# A nanobody on the strands and loops of a DUF306 protein

The surface this nanobody covers is a stretch of beta strands bordered by loops, on a DUF306 domain-containing protein from Echinicola. The strands present threonines, a valine and a phenylalanine beside several charged residues, while the loops are rich in aspartate and lysine. None of these binders has been made or tested, and all structures and binding effects are computed predictions.

Target sequence: MIVFGLFSCGGPTDIGKYEWSVREINGAPATQEQLAKLSLKFEAESKVTGQAPCDEFRGKAVYNKDKVKFTTLYTDQNSCDQGALQSAYLSSLENSATYTTTANRMVFFDKDGNITVEFEQKK

Starting nanobody: QLQLVESGGGLVQAGGSLRLSCTASGSVVLMGWFRQGPGKEREFVAYILWDSGGTYYADSVKGRFTISRDNAKNTLYLQMNSLKSEDTAVYYCAAVYYRDGRAYRVWGKGTRVTVSS

A model of the two together, with the target as the first chain:
Amino acid sequence: MIVFGLFSCGGPTDIGKYEWSVREINGAPATQEQLAKLSLKFEAESKVTGQAPCDEFRGKAVYNKDKVKFTTLYTDQNSCDQGALQSAYLSSLENSATYTTTANRMVFFDKDGNITVEFEQKK
Amino acid sequence: QLQLVESGGGLVQAGGSLRLSCTASGSVVLMGWFRQGPGKEREFVAYILWDSGGTYYADSVKGRFTISRDNAKNTLYLQMNSLKSEDTAVYYCAAVYYRDGRAYRVWGKGTRVTVSS
């Protein structure tokens, strides 16, 4: 007999195994179409890459079971009409200190517990 | 909608202690405390990540305040020791939770702490 009420959810998602698309940047108004193009991927050797509104970006990030830390992130400095959203996204990543995951979602928080960026796992 | 109920505030002399509690009505991913002193903006005090138990503190309270949780009671605590007059504030419980796949922050109504000399 299987007792379904006793099964717990699985352990935390390994955020390094997936690419992530942005769902929301706190304090930065944007359409879902704009946000869905933005991404984040943790790479080997503590590298991080992704798509920002005007450029791909790169840098370093380390993480453990509940903490994350980005270096200064940088781009090839292409300009576009979404520069404010790009600055907000990169700054929000750089300000992130902790994270949680639930199912296919990931949420970053700053050192004061404010939401910085919310993600959905890319398929 | 997630509800937060705080308790434990009161009047205490400098050097004394208080313990605040906050019970959440449902699942949370993070809970914490903020405070607002007279004529000041609301400021961060401490938070705890619900699943991992990882904690963060404002520099002004490190070593004096301890944040903790009881997962079974869905309750957040703040043990405040070595209280100073500058700790006088309304203390607000805050939580982050998921609703329909999105993360939301919610605030409690606050509990007043007054530290007298």

Residues are numbered sequentially along each chain, without an antibody numbering scheme, and CDR1 to CDR3 are the binder's variable loops. Each mutant is built from and compared with the template, meaning the best design so far.

## CDR3 and the target's strands

Problem: In the binder's CDR3, what does changing Tyr104 to Ser do?

Solution: Computed binding goes up sharply, and this mutant becomes the template. The tyrosine has no stable contact with the target, and the serine only grazes target Ile115, so direct contacts do not explain the gain. Removing the bulky ring may let the loop settle better against the strands.

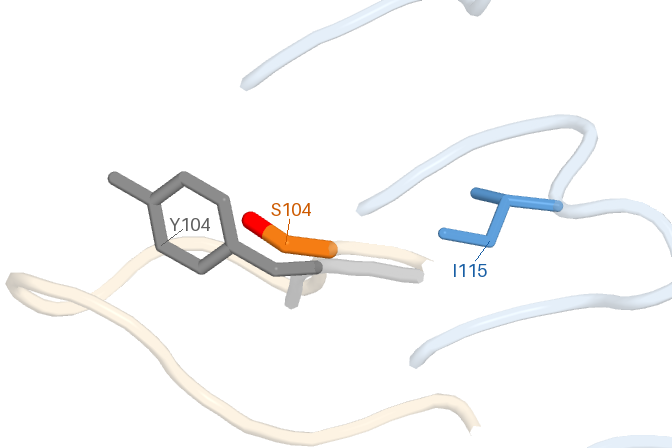
Tyr104 to Ser near target Ile115, with the old side chain gray, the new one orange and the target's residues blue. Each close-up shows one of several predicted models, with close polar atoms joined by dashes; the text goes by what most predictions agree on, which may be fewer bonds.

Problem: Near the start of CDR3, how does binder Val96 to Asn fare?

Solution: Predicted affinity is far lower. Valine rests against target Phe109 and Ile115, whereas asparagine hydrogen-bonds to the backbone of target Gly113. Other contacts rearrange too, with binder Tyr98 leaving target Thr102 and Val107. The polar bond is probably a poor trade for covering nonpolar side chains.

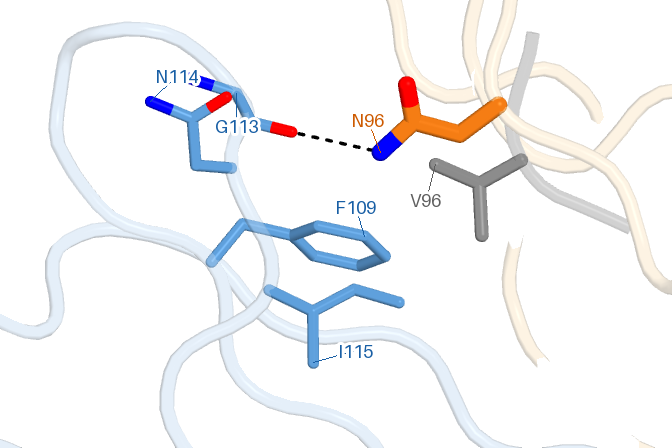
Val96 to Asn, with target Phe109, Gly113, Asn114 and Ile115.

## CDR2, CDR1 and the target's threonines

Problem: The binder's CDR2 receives Leu49 to Asn. What follows?

Solution: The substitution is expected to hurt badly. Leucine lies against target Asp66, Thr98 and Phe109. Asparagine keeps the Asp66 contact and bonds to the backbone of target Tyr99, but gives up Thr98 and Phe109. Since the two side chains are similar in size, leucine's nonpolar character seems to matter.

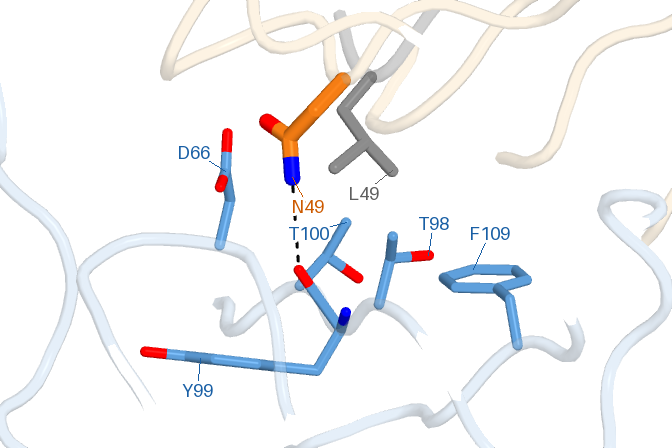
Leu49 to Asn among target Asp66, Thr98, Tyr99 and Phe109.

Problem: What happens when the binder takes Leu49 to Lys and Ser52 to Phe together?

Solution: Computed binding drops steeply, and the mutant cannot be placed reliably on the target. The pair replaces the leucine beside target Phe109 with a charged residue and removes the hydroxyl that bonds to target Asp66. Either change could be responsible.

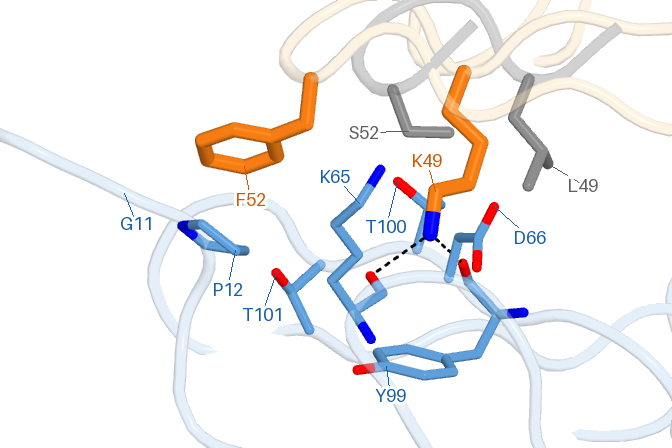
Leu49 to Lys and Ser52 to Phe, with target Lys65, Asp66, Tyr99 and Thr100.

Problem: In CDR1, what is the effect of binder Val29 to Leu?

Solution: Predicted affinity is higher, and Leu29 joins Ser104 in the template. Both valine and leucine touch target Thr100, so no new partner accounts for the gain. The longer side chain may simply fit that surface more comfortably.

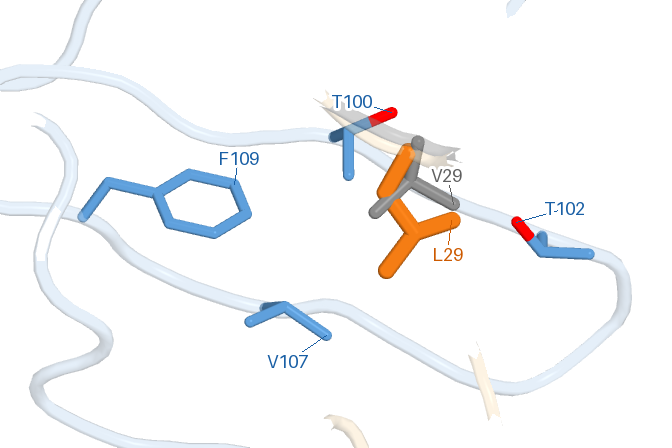
Val29 to Leu beside target Thr100, Thr102, Val107 and Phe109.

Problem: Gly54 to Leu adds a side chain to the binder's CDR2. How does the mutant compare?

Solution: Computed binding is about the same, so the template keeps glycine. Where glycine only brushes target Asp66, leucine lies against Asp66, Lys67 and Thr98. Losses elsewhere may offset this: binder Leu49 parts from target Asp66, binder Tyr56 from target Lys67, and binder Tyr98 from target Arg105.

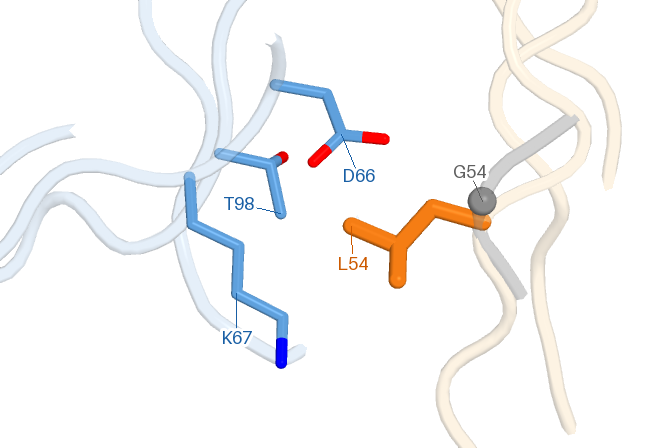
Gly54 to Leu, with target Asp66, Lys67 and Thr98.

## Around target Thr102 and Val107

Problem: Within the binder's CDR3, what comes of Tyr98 to Val?

Solution: This mutant is expected to be a weaker binder. The tyrosine ring spans target Thr102, Arg105 and Val107, while valine hardly reaches Thr102. Binder Leu29 picks up a contact with that threonine, apparently too little to replace the broad aromatic surface.

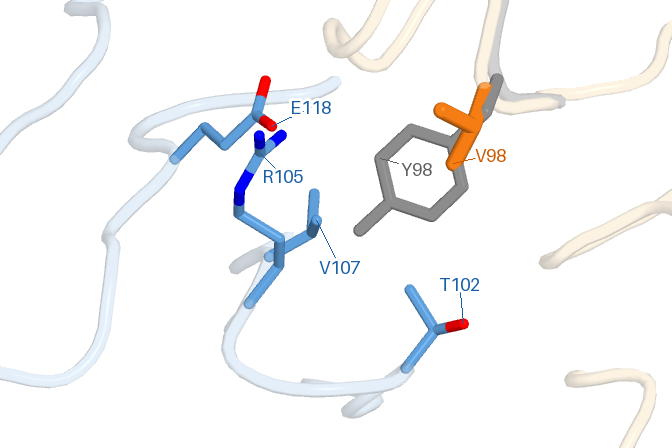
Tyr98 to Val, with target Thr102, Arg105, Val107 and Glu118.

Problem: Back in CDR1, how does the binder respond to Leu29 to Pro?

Solution: Predicted affinity is much lower. Leucine sits against target Thr100, but the proline mutant has no dependable bound structure from which to read contacts. Proline restricts the backbone and lacks an amide hydrogen, so it may distort the loop.

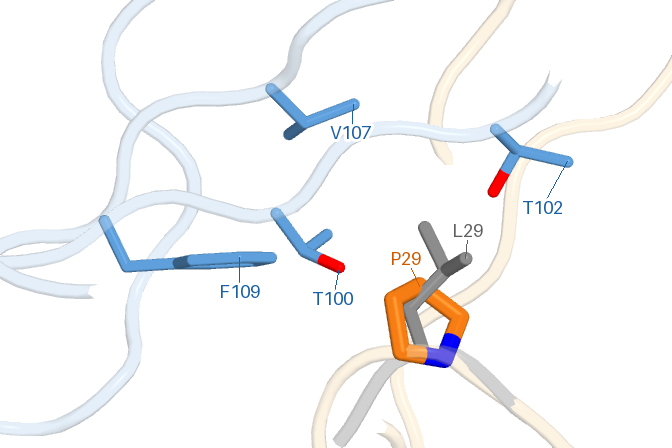
Leu29 to Pro, overlaid on the template's pose near target Thr100, Thr102, Val107 and Phe109.

## The loop at target Asn114

Problem: Arg105 to Asp reverses a charge late in the binder's CDR3. What is the result?

Solution: Computed binding goes down. The binder's arginine hydrogen-bonds to target Asn114, and the shorter aspartate finds no lasting partner. Binder Tyr98 also slips off target Val107. This mutant alone cannot separate the lost contacts from the reversed charge.

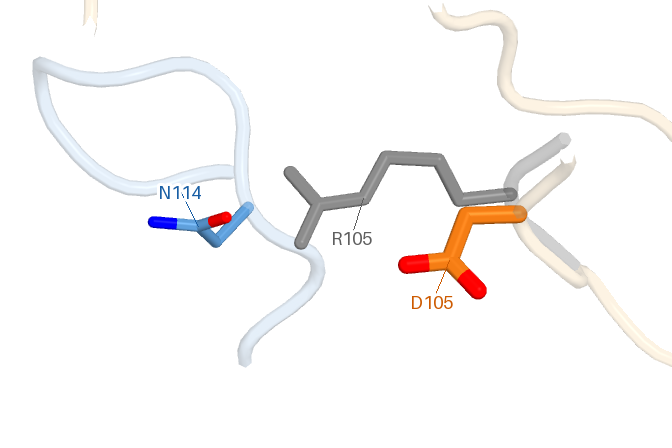
Binder Arg105 to Asp near target Asn114.

Problem: What about an uncharged residue there, with binder Arg105 to Leu?

Solution: This substitution is also expected to hurt. Leucine cannot form the hydrogen bond to target Asn114 and makes no steady contact in its place. As acidic and nonpolar replacements both fall short, the likely common cause is the loss of arginine's long, positively charged hydrogen-bond donor.

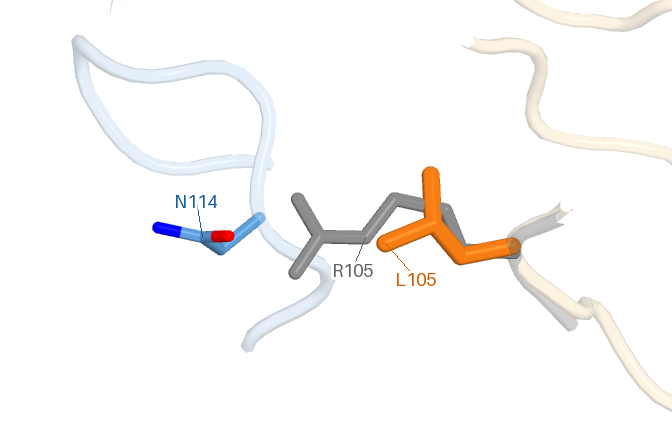
Binder Arg105 to Leu near target Asn114.

## Between target Asp66 and Gly113

Problem: In CDR2, how does binder Leu49 to Arg compare with the template?

Solution: Predicted affinity falls a long way. Arginine forms a salt bridge with target Asp66 and hydrogen-bonds to its backbone and to target Thr98, but loses leucine's contact with target Phe109. Binder Tyr98 gains a bond to target Glu118 and leaves target Val107. The added polar bonds apparently cannot repay the lost nonpolar packing and the cost of drawing a charge out of water.

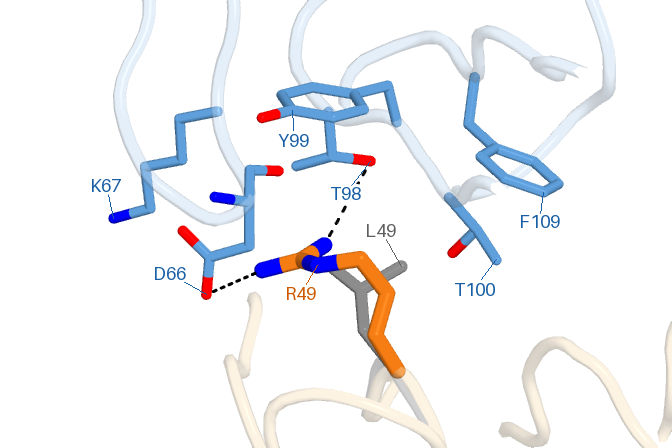
Leu49 to Arg among target Asp66, Lys67, Thr98 and Phe109.

Problem: The binder takes Tyr47 to Met at the edge of CDR2, along with Val96 to Tyr. What does the pair do?

Solution: The mutant is expected to be a far weaker binder. Methionine touches target Thr98 and Gly113, but lacks tyrosine's contact with target Asp112 and its hydrogen bonds to Thr98 and the Asp110 backbone. Binder Tyr96 keeps target Phe109 and Ile115 and bonds to the Gly113 backbone, while binder Tyr98 and Ala103 both leave target Val107. The cause could be the lost ring at 47, crowding at 96, or both.

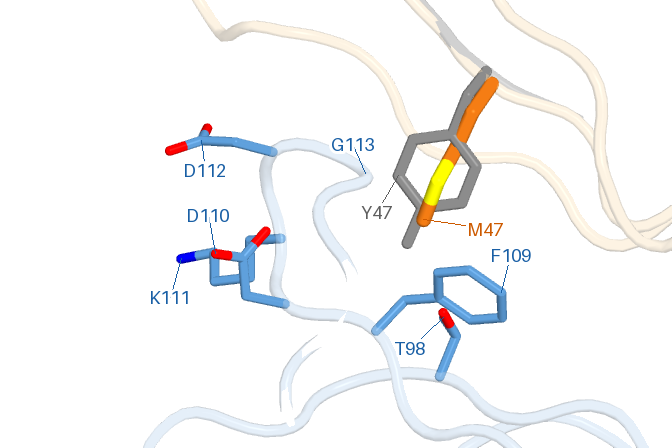
Tyr47 to Met, with target Thr98, Asp110, Asp112 and Gly113.

Problem: Leu49 to Trp puts an aromatic residue in the binder's CDR2. How does it fare?

Solution: Computed binding goes down heavily, and no trustworthy binding arrangement emerges. Tryptophan is largely nonpolar, but it is probably too big for the space leucine occupies among target Asp66, Thr98 and Phe109.

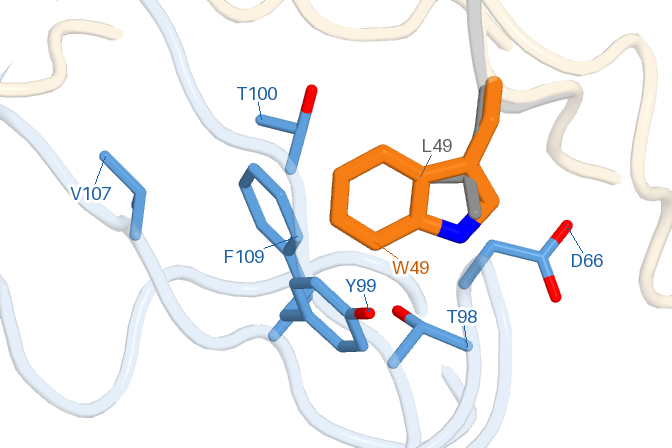
Leu49 to Trp, overlaid on the template's pose beside target Asp66, Thr98 and Phe109.

Problem: What results from combining Tyr47 to Phe with Gly54 to Ser in the binder?

Solution: The pair is expected to help, and both substitutions enter the template. Phenylalanine stays against target Asp112 and Gly113 while giving up the hydrogen bonds to target Thr98 and the Asp110 backbone. Serine bonds to target Asp66, which glycine only skims. The tyrosine hydroxyl thus looks dispensable here, though neither substitution can be credited alone.

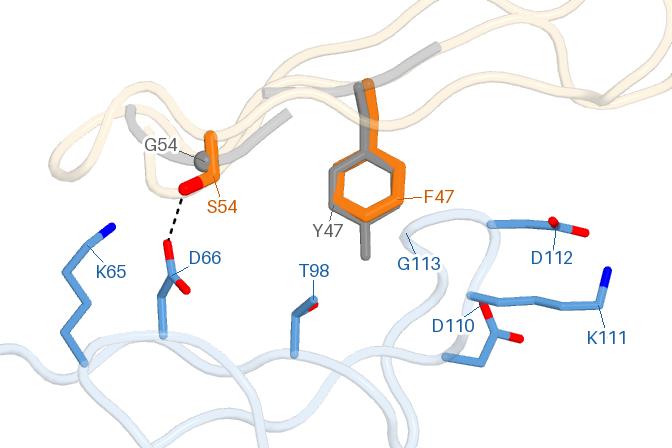
Tyr47 to Phe and Gly54 to Ser, with target Asp66, Thr98, Asp110, Asp112 and Gly113.

## The charged margins

Problem: With Ser52 to Asn in CDR2 and Gly101 to Gln in CDR3, how does the binder do?

Solution: Predicted affinity is lower. Serine's hydrogen bond to target Asp66 disappears, and asparagine makes only glancing contact with that residue and target Lys65. Binder Tyr56 now bonds to Asp66, while binder Leu49 leaves target Thr98. Glutamine retains glycine's backbone bonds to target Arg23 and Arg105 and adds a side-chain bond to the latter. The contacts point toward position 52, but the two effects are not isolated.

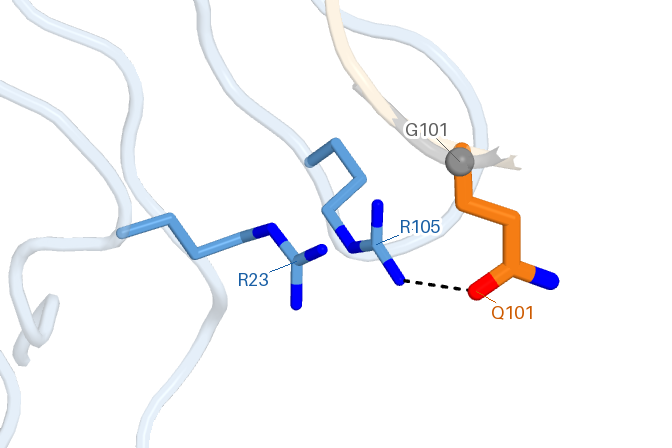
Gly101 to Gln, with target Arg23 and Arg105.

Problem: Further along CDR3, what does binder Ala103 to Arg do?

Solution: Computed binding falls sharply, leaving the bound arrangement uncertain. Alanine nestles against target Val107 while its backbone bonds to target Glu118. Arginine might seem a natural partner for that glutamate, but its length and charge probably do not suit the nonpolar spot where the side chain points.

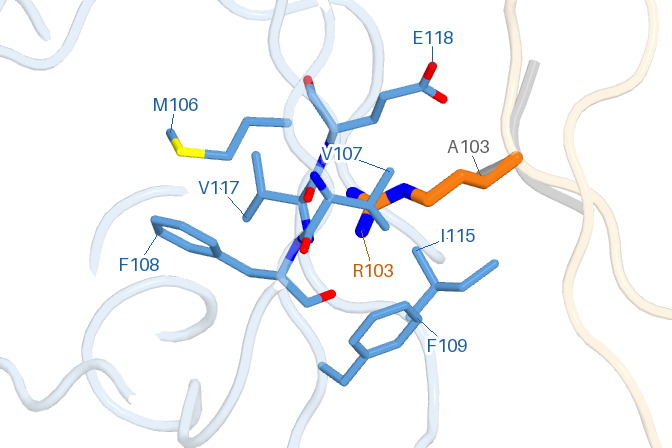
Ala103 to Arg, overlaid on the template's pose near target Val107, Phe109, Ile115 and Glu118.

## Around target Phe109 and Ile115

Problem: Leu49 to Val shortens a nonpolar side chain in the binder's CDR2. What happens?

Solution: A weaker binder is expected. Valine scarcely reaches target Asp66, Thr98 and Thr100, and leucine's contact with target Phe109 is gone. Taken with the polar, charged and aromatic replacements, this suggests that the site selects for both leucine's size and its chemistry.

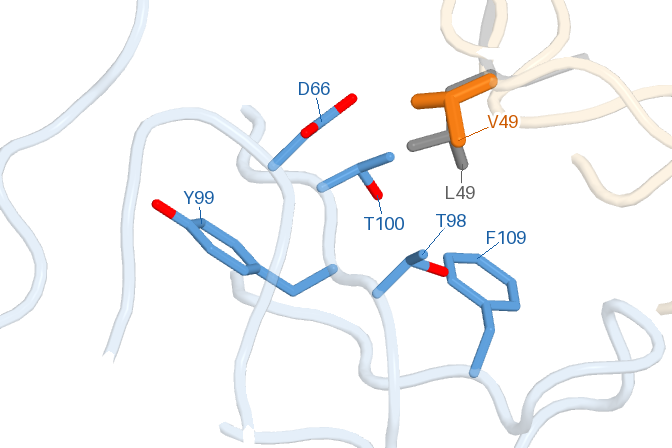
Leu49 to Val, with target Asp66, Thr98, Thr100 and Phe109.

Problem: Val96 to Ile lengthens a side chain in the binder's CDR3. What is the effect?

Solution: Predicted affinity is essentially unchanged, and the template retains valine. Isoleucine covers target Phe109 and Ile115 just as valine does. Both are branched and nonpolar, and the extra carbon seems to add little.

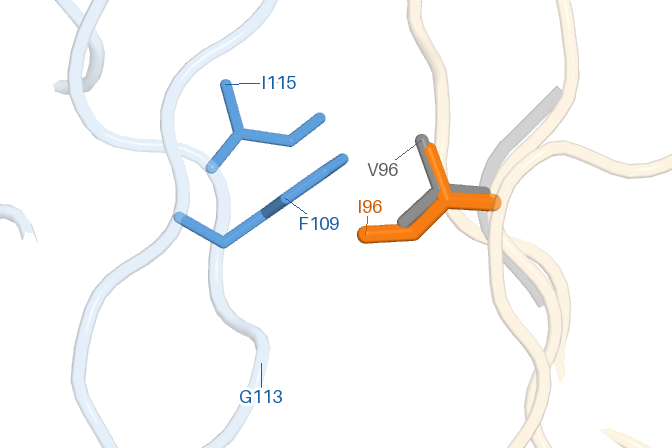
Val96 to Ile beside target Phe109, Gly113 and Ile115.

Problem: In the same loop, how does binder Ala103 to Val compare?

Solution: Computed binding stays roughly level, so alanine remains. Valine touches target Ile115 and Glu118 as well as Val107, but alanine's backbone bond to Glu118 is lost. Binder Tyr98 moves onto that glutamate and away from target Thr102 and Val107. The gains and losses appear to cancel.

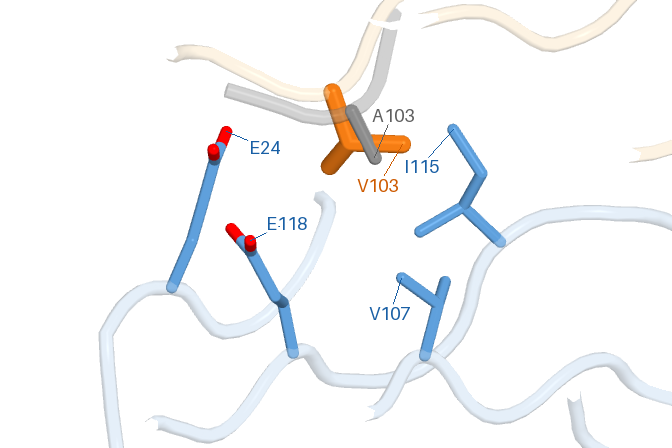
Ala103 to Val, with target Glu24, Val107, Ile115 and Glu118.

## The whole interface

The best design overall carries Val29 to Leu, Tyr47 to Phe, Gly54 to Ser and Tyr104 to Ser. Its predicted affinity is far higher than that of the starting nanobody, and its interface is modelled with confidence.

Final nanobody: QLQLVESGGGLVQAGGSLRLSCTASGSVLLMGWFRQGPGKEREFVAFILWDSGSTYYADSVKGRFTISRDNAKNTLYLQMNSLKSEDTAVYYCAAVYYRDGRASRVWGKGTRVTVSS

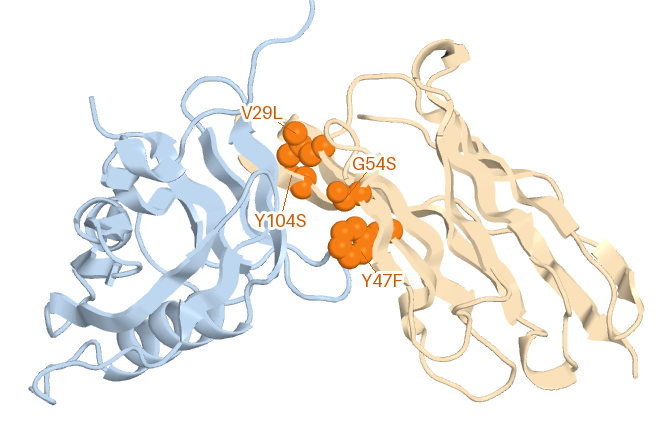
The final complex, with the target pale blue, the binder pale orange and the side chains that differ from the start as orange spheres.

The predictions favor a binder that covers the target's nonpolar patch of Val107, Phe109 and Ile115 with well-sized side chains. That means leucine at binder position 49, valine or isoleucine at 96, tyrosine's broad ring at 98, and alanine or valine at 103. An aromatic ring at binder position 47 appears to suit target Asp112 and Gly113.

Around this patch, the favored polar contacts run from binder serines 52 and 54 to target Asp66, from the backbone of binder Gly101 to target Arg23 and Arg105, and from the binder's own Arg105 to target Asn114. Binder Ser54 and Phe47 are supported only as a pair. Serine is strongly preferred to tyrosine at binder position 104, and leucine is preferred to valine at 29, although neither makes a firm target contact in the final model.

The predictions argue against proline at binder position 29, asparagine at 96, arginine at 103, and polar, charged, shorter or much larger residues at 49. Above all, they favor keeping the nonpolar packing on target Phe109 over exchanging it for hydrogen bonds or a salt bridge.